How does a small protein hold on to a surface that is charged in one place and greasy in the next? The target here, a bacterial HxlR-type helix-turn-helix protein, presents arginine-rich helices beside a strand and loop lined with valines and prolines. Arginines offer salt bridges and hydrogen bonds, while the nonpolar stretch offers surface to bury.

The target sequence: MSRPRAKLTNTFPGCPVESALSFIDGKWKGVILYHLMSEGVLRFNELRRRLPSVTPRMLTRQLRELEEAALLSRTVFPVVPPRVDYALTARGESLKPVIMALKAWGDENVLCDGDSMTLKPLESRSRPELKGA

The starting binder, 77 residues long: MDEELEKLLEEKIEEFGREFGLEKEAKKQGNGKKFLVKILYSLMKNGEYYFTPDEDDEEEDKELFKVLEKIYKKYKQ

All structures and outcomes here are computed, and none has been checked by experiment. Each mutant adds two swaps to the baseline, the best design so far, so neither swap can take sole credit or blame.

We begin with p.Asn46His and p.Glu48Leu. The binder's Asn46 ends helix 3 and grazes target Phe44, Asn45 and Arg48, while its loop residue Glu48 rests against Phe44. The predicted outcome is a loss of affinity. No reliable binding pose emerges, so the cause is unclear.

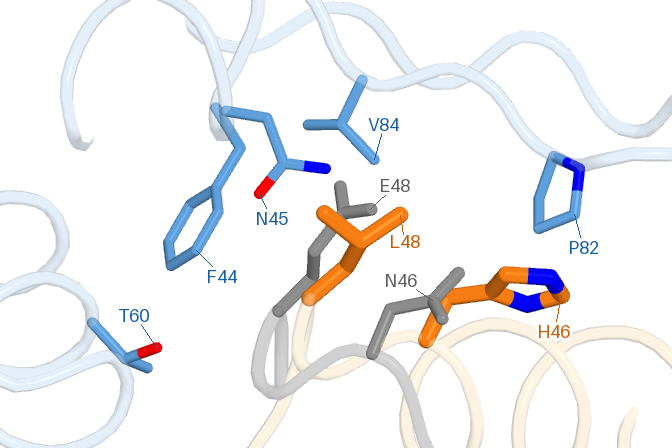
Swaps p.Glu48Leu and p.Asn46His near target Phe44, Asn45 and Thr60, with old side chains gray, new ones orange and target residues blue. Dashes in these pictures mark polar contacts in a single prediction; the text counts only contacts that most of the models share.

Next come p.Leu22Ala and p.Tyr49Pro. Leu22, in binder helix 2, leans on target Pro78, and the loop's Tyr49 only brushes target Thr60 and Arg64. With these in place, predicted binding falls sharply. The pose becomes uncertain; alanine may cover too little surface, or proline may distort the loop.

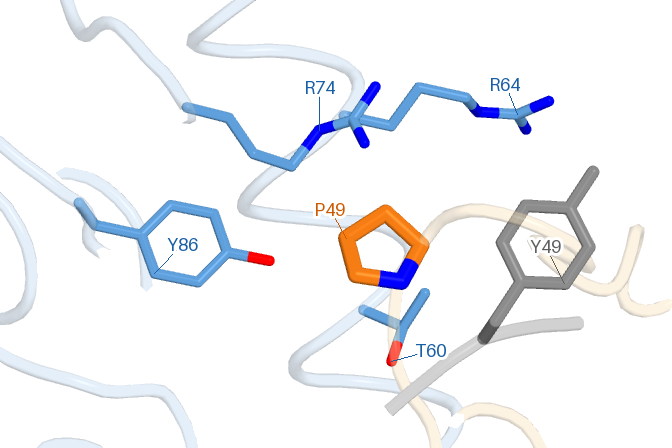
Swap p.Tyr49Pro near target Thr60, Arg64, Arg74 and Tyr86.

Another mutant pairs p.Leu22Lys, at that same Pro78 contact, with p.Gly47Thr, where the binder's glycine makes a backbone hydrogen bond to target Thr60. The computed verdict is greatly reduced binding. Without a trustworthy pose, we can only suspect that position 22 needs leucine's nonpolar bulk, or that the loop needs glycine's flexibility.

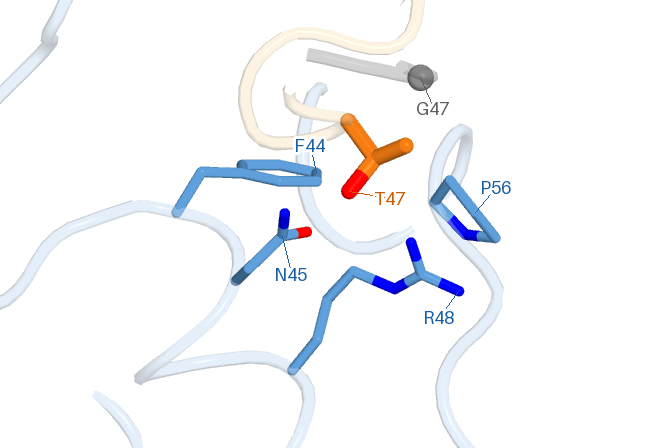
Swap p.Gly47Thr, laid onto the baseline pose, near target Phe44, Asn45, Arg48 and Pro56.

The swaps p.Tyr50Glu and p.Thr52Asp put acids in the binder's loop. Tyr50 lies against target Pro56, Arg57 and Thr60 and makes a backbone hydrogen bond to Arg64; Thr52 makes one to Arg57. For predicted binding, the pair is detrimental. No convincing pose forms, perhaps because added charge cannot replace the ring's packing.

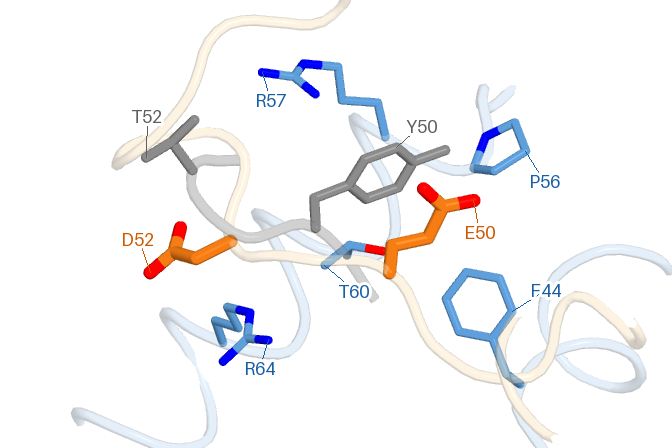
Swaps p.Tyr50Glu and p.Thr52Asp near target Pro56, Arg57, Thr60 and Arg64.

Now take p.Phe20Tyr, in binder helix 1 against target Arg74 and Val76, together with p.Tyr50His at the loop position just described. There is reason to expect stronger binding. Both new rings keep the old contacts, while binder Lys38 gains target Val80 and binder Pro53 gains Thr60. The fit may be subtly better, though the contacts do not show why. Both swaps enter the baseline.

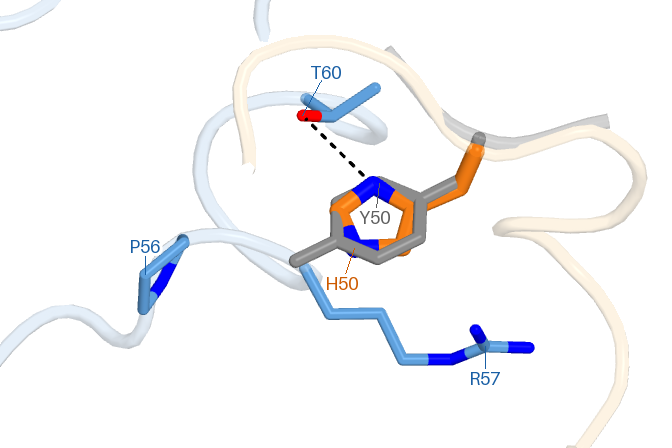
Swap p.Tyr50His beside target Pro56, Arg57 and Thr60.

The following mutant applies p.Tyr20Trp over target Arg74 and Val76, and p.Glu48Lys beside target Phe44. If you make these swaps, modelled binding goes down. Tryptophan also reaches target Val84 and lysine keeps Phe44, but binder Glu19 loses its salt bridge to Arg74, and Pro53 leaves Thr60. The bigger ring may crowd its neighbor, or lysine may be unwelcome on this positive surface.

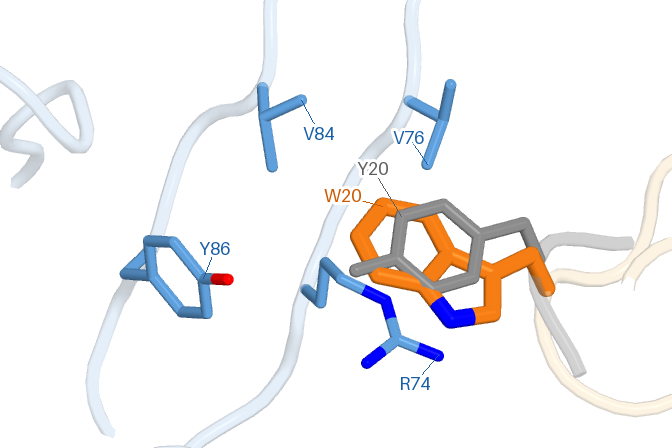
Swap p.Tyr20Trp among target Arg74, Val76, Val84 and Tyr86.

The same two positions, facing the target's strand and its Phe44, next receive p.Tyr20Gln and p.Glu48Leu. The prediction is a large loss of affinity. The model finds no dependable pose; losing the flat ring against target Arg74 is one possible cause.

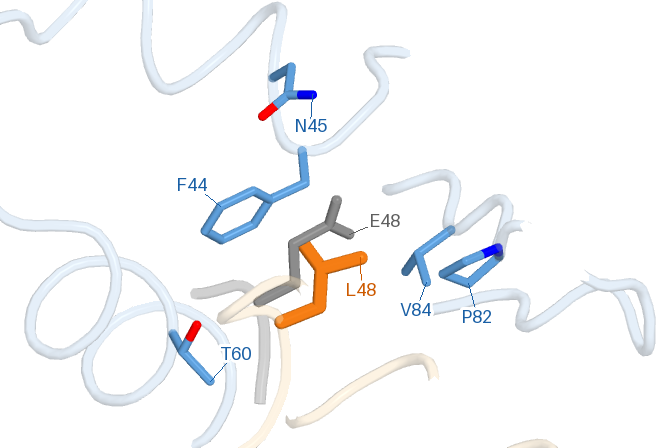
Swap p.Glu48Leu near target Phe44, Asn45 and Thr60.

In binder helix 3, p.Leu43Tyr replaces a leucine touching target Pro82, and p.Asn46Gln lengthens a residue that skims target Arg48. With both present, computed binding drops steeply. The placement is unresolved, possibly because tyrosine does not fit leucine's space.

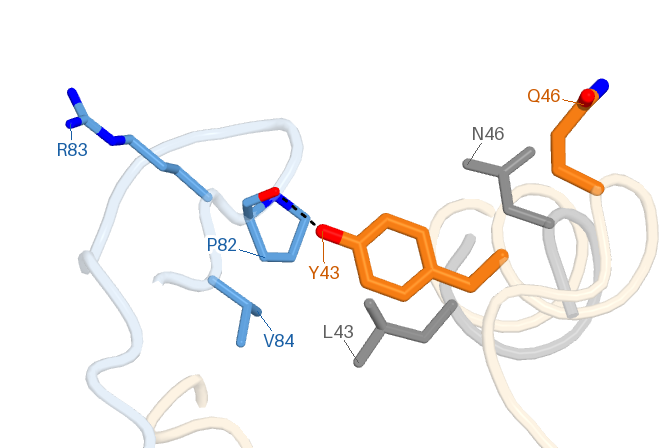
Swaps p.Leu43Tyr and p.Asn46Gln near target Pro82, Arg83 and Val84.

Then p.Tyr20Glu sets an acid by target Arg74 and Val76, while p.Glu25Tyr changes a helix 2 contact with target Pro78. The model's verdict is reduced binding. Binder Tyr25 keeps Pro78, Glu20 keeps Val76 and forms a salt bridge with Arg74, and Asp56 forms one with target Arg61. But binder Glu19 loses its bridges to both Arg64 and Arg74, which suggests that the adjacent acids compete.

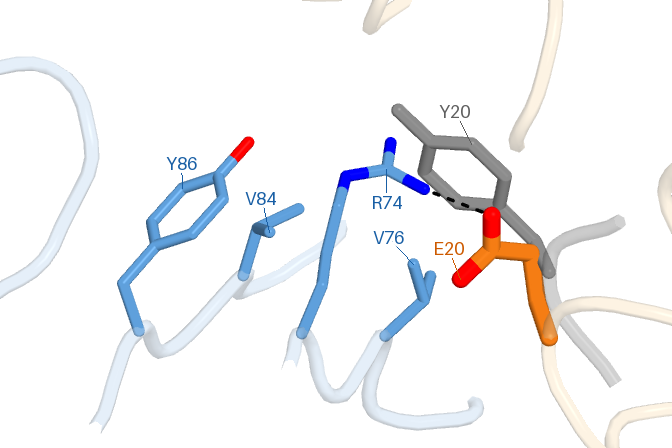
Swap p.Tyr20Glu beside target Arg74, Val76, Val84 and Tyr86.

Two methionines follow: p.Leu43Met at the contact with target Pro82, and p.His50Met where the binder's ring meets Pro56, Arg57, Thr60 and Arg64. For modelled binding, this is highly detrimental. The binder shifts, Met43 hardly reaches Pro82, and Met50 retains only Arg57 and Thr60. Binder Tyr20 finds new contacts, but Leu22 leaves target Val76 and Glu25 leaves Pro78. Flexible chains may locate the binder less precisely.

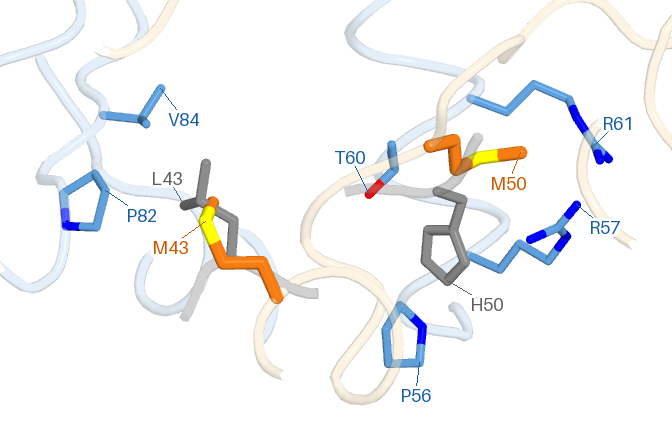
Swaps p.His50Met and p.Leu43Met near target Pro56, Arg57, Thr60 and Pro82.

With p.Lys38Trp and p.Glu48Tyr, aromatics replace the binder's contacts with target Val80 and Phe44, respectively. We can expect much weaker binding. No credible pose remains to explain it, though either ring could be too bulky.

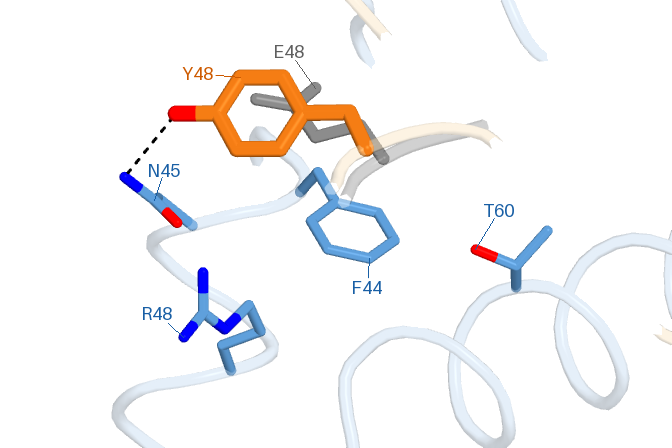
Swap p.Glu48Tyr near target Phe44, Asn45, Arg48 and Thr60.

The swap p.Glu19Pro removes the helix 1 acid that bridges target Arg64 and Arg74, and p.Thr52Lys alters a loop residue whose backbone bonds to Arg57. Make both, and predicted binding goes down. Lys52 keeps that bond and binder Pro19 and Tyr20 hydrogen-bond to Arg74, but Leu22 loses target Val76. The missing salt bridges are a likely cost, and proline may also strain the helix.

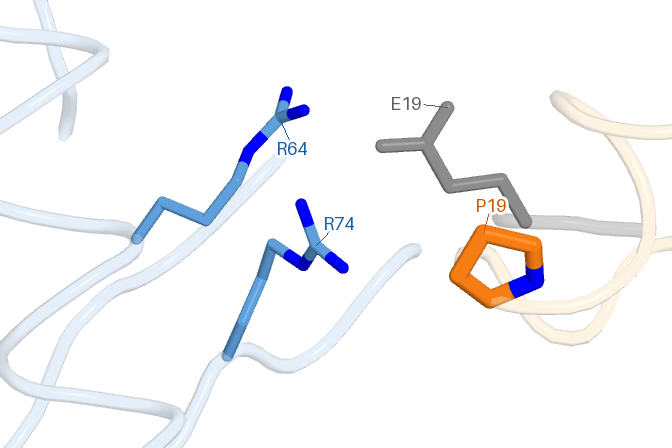
Swap p.Glu19Pro beside target Arg64 and Arg74.

In the binder's loop, p.Glu48Leu at the contact with target Phe44 is joined by p.Glu55Met, where the backbone hydrogen-bonds to target Arg57. The predicted outcome is a major loss of affinity. The pose is again uncertain, as in both earlier mutants carrying Leu48, which casts suspicion on that leucine.

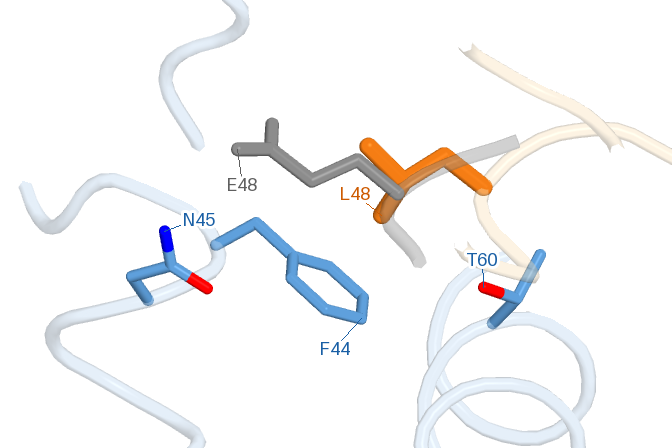
Swap p.Glu48Leu with target Phe44, Asn45 and Thr60.

Those two glutamates, by target Phe44 and Arg57, next undergo p.Glu48Ala and p.Glu55Gln. With these in place, computed binding stays about level. Both contacts survive, so neither charge seems essential, and the trouble with Leu48 may concern its shape. The baseline stands.

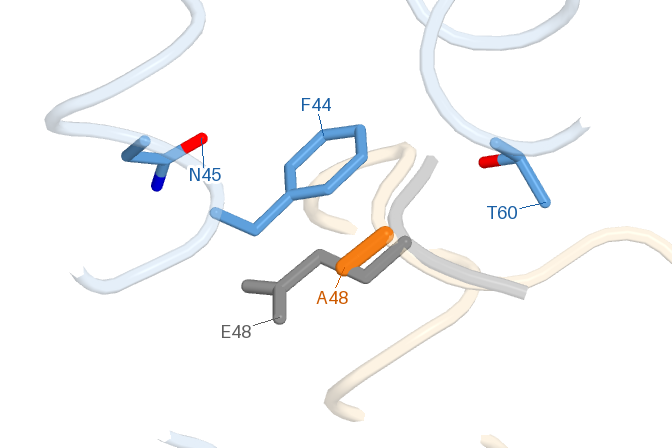
Swap p.Glu48Ala with target Phe44, Asn45 and Thr60.

Consider p.Ile39Phe, at a helix 3 residue touching target Pro82, alongside p.Glu55Asp at the backbone bond to Arg57. The predicted verdict is improved binding. Phe39 spreads across target Val76, Pro78, Val79, Val80 and Pro82, plausibly burying more nonpolar surface, and Asp55 keeps its bond. Binder Tyr20 gains a hydrogen bond to Arg74 and Glu48 a backbone one to Thr60, while His50 loses its bond to Arg64. Both swaps carry forward.

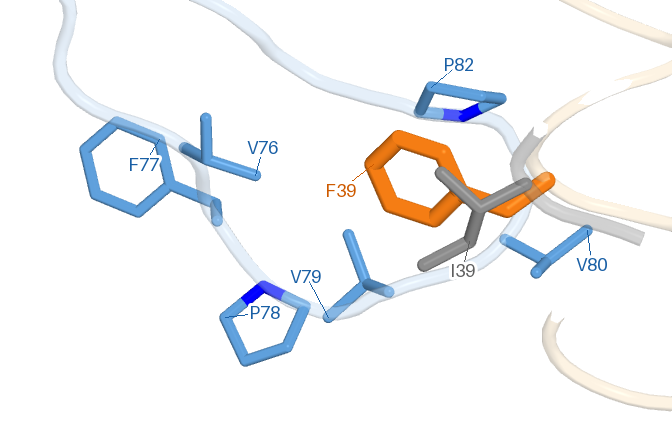
Swap p.Ile39Phe against target Val76, Pro78, Val79, Val80 and Pro82.

The pair p.Leu43Ala and p.Asp61Ala trims the binder's contact with target Pro82 and its helix 4 salt bridge to Arg57. For expected binding, this is severely detrimental. Neither alanine holds a lasting contact, and binder Glu58 also leaves Arg57. Binder Tyr20 and Glu48 pick up target Val84, apparently too little to offset two lost anchors.

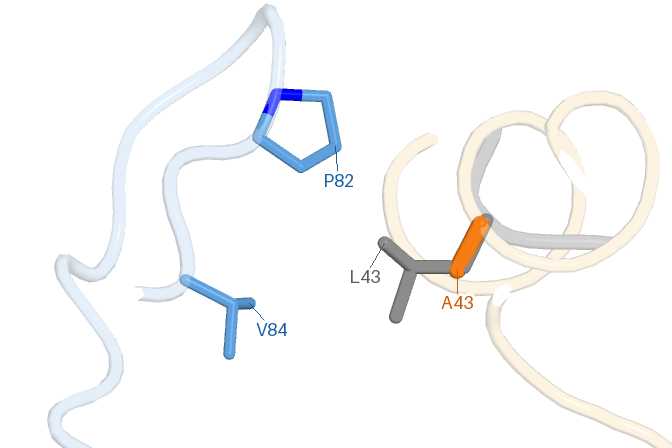
Swap p.Leu43Ala near target Pro82 and Val84.

In helix 3, p.Ser42Tyr enlarges a residue touching target Pro82, and p.Asn46Asp changes one that now hydrogen-bonds to target Asn45. There is reason to expect tighter binding. Tyr42 covers target Val80, Pro81 and Pro82, and Asp46 trades the old bond for a backbone hydrogen bond to target Arg48. Aromatic rings stack well on prolines, and an acid may suit the nearby arginine. Both swaps are kept.

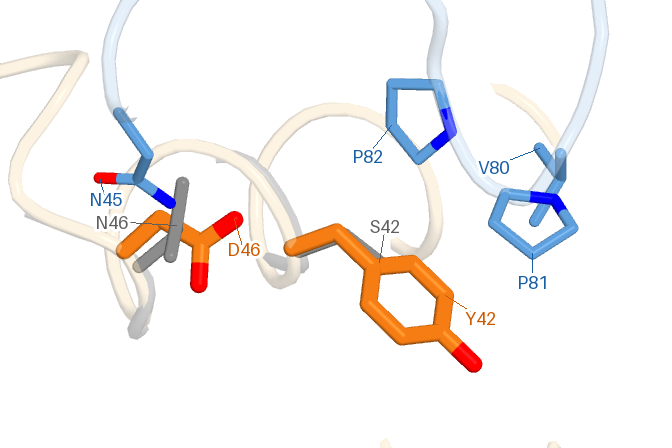
Swaps p.Asn46Asp and p.Ser42Tyr near target Asn45, Val80, Pro81 and Pro82.

That mutant is the best overall, with a confidently modelled interface and far better predicted binding than the start. It carries p.Phe20Tyr, p.Ile39Phe, p.Ser42Tyr, p.Asn46Asp, p.Tyr50His and p.Glu55Asp.

Its sequence: MDEELEKLLEEKIEEFGREYGLEKEAKKQGNGKKFLVKFLYYLMKDGEYHFTPDDDDEEEDKELFKVLEKIYKKYKQ

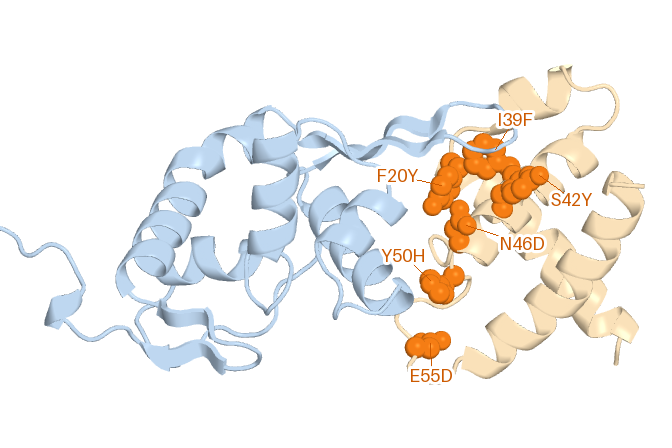
The final complex, with the target pale blue, the binder pale orange and side chains that differ from the start shown as orange spheres.

The predictions favor a binder that covers the target's Val76 to Pro82 stretch with aromatics at 39 and 42, supported by Phe35 and leucines at 22 and 43. On the charged side, they favor binder Glu19 bridging target Arg64 and Arg74, Tyr20 lying over Arg74, and Asp61 pairing with Arg57. The binder's loop fares best with histidine at 50, backbone hydrogen bonds from 52 and 55 to Arg57, and aspartate just before it at 46.

Since swaps came in pairs, the warnings are tentative. The predictions argue against replacing Leu22, Leu43 or Glu19, dropping the rings at 20 or 50, enlarging 20 to tryptophan, and putting leucine, tyrosine or lysine at 48. An acid near an arginine is not automatically a gain, especially where it displaces a ring or rivals an existing salt bridge.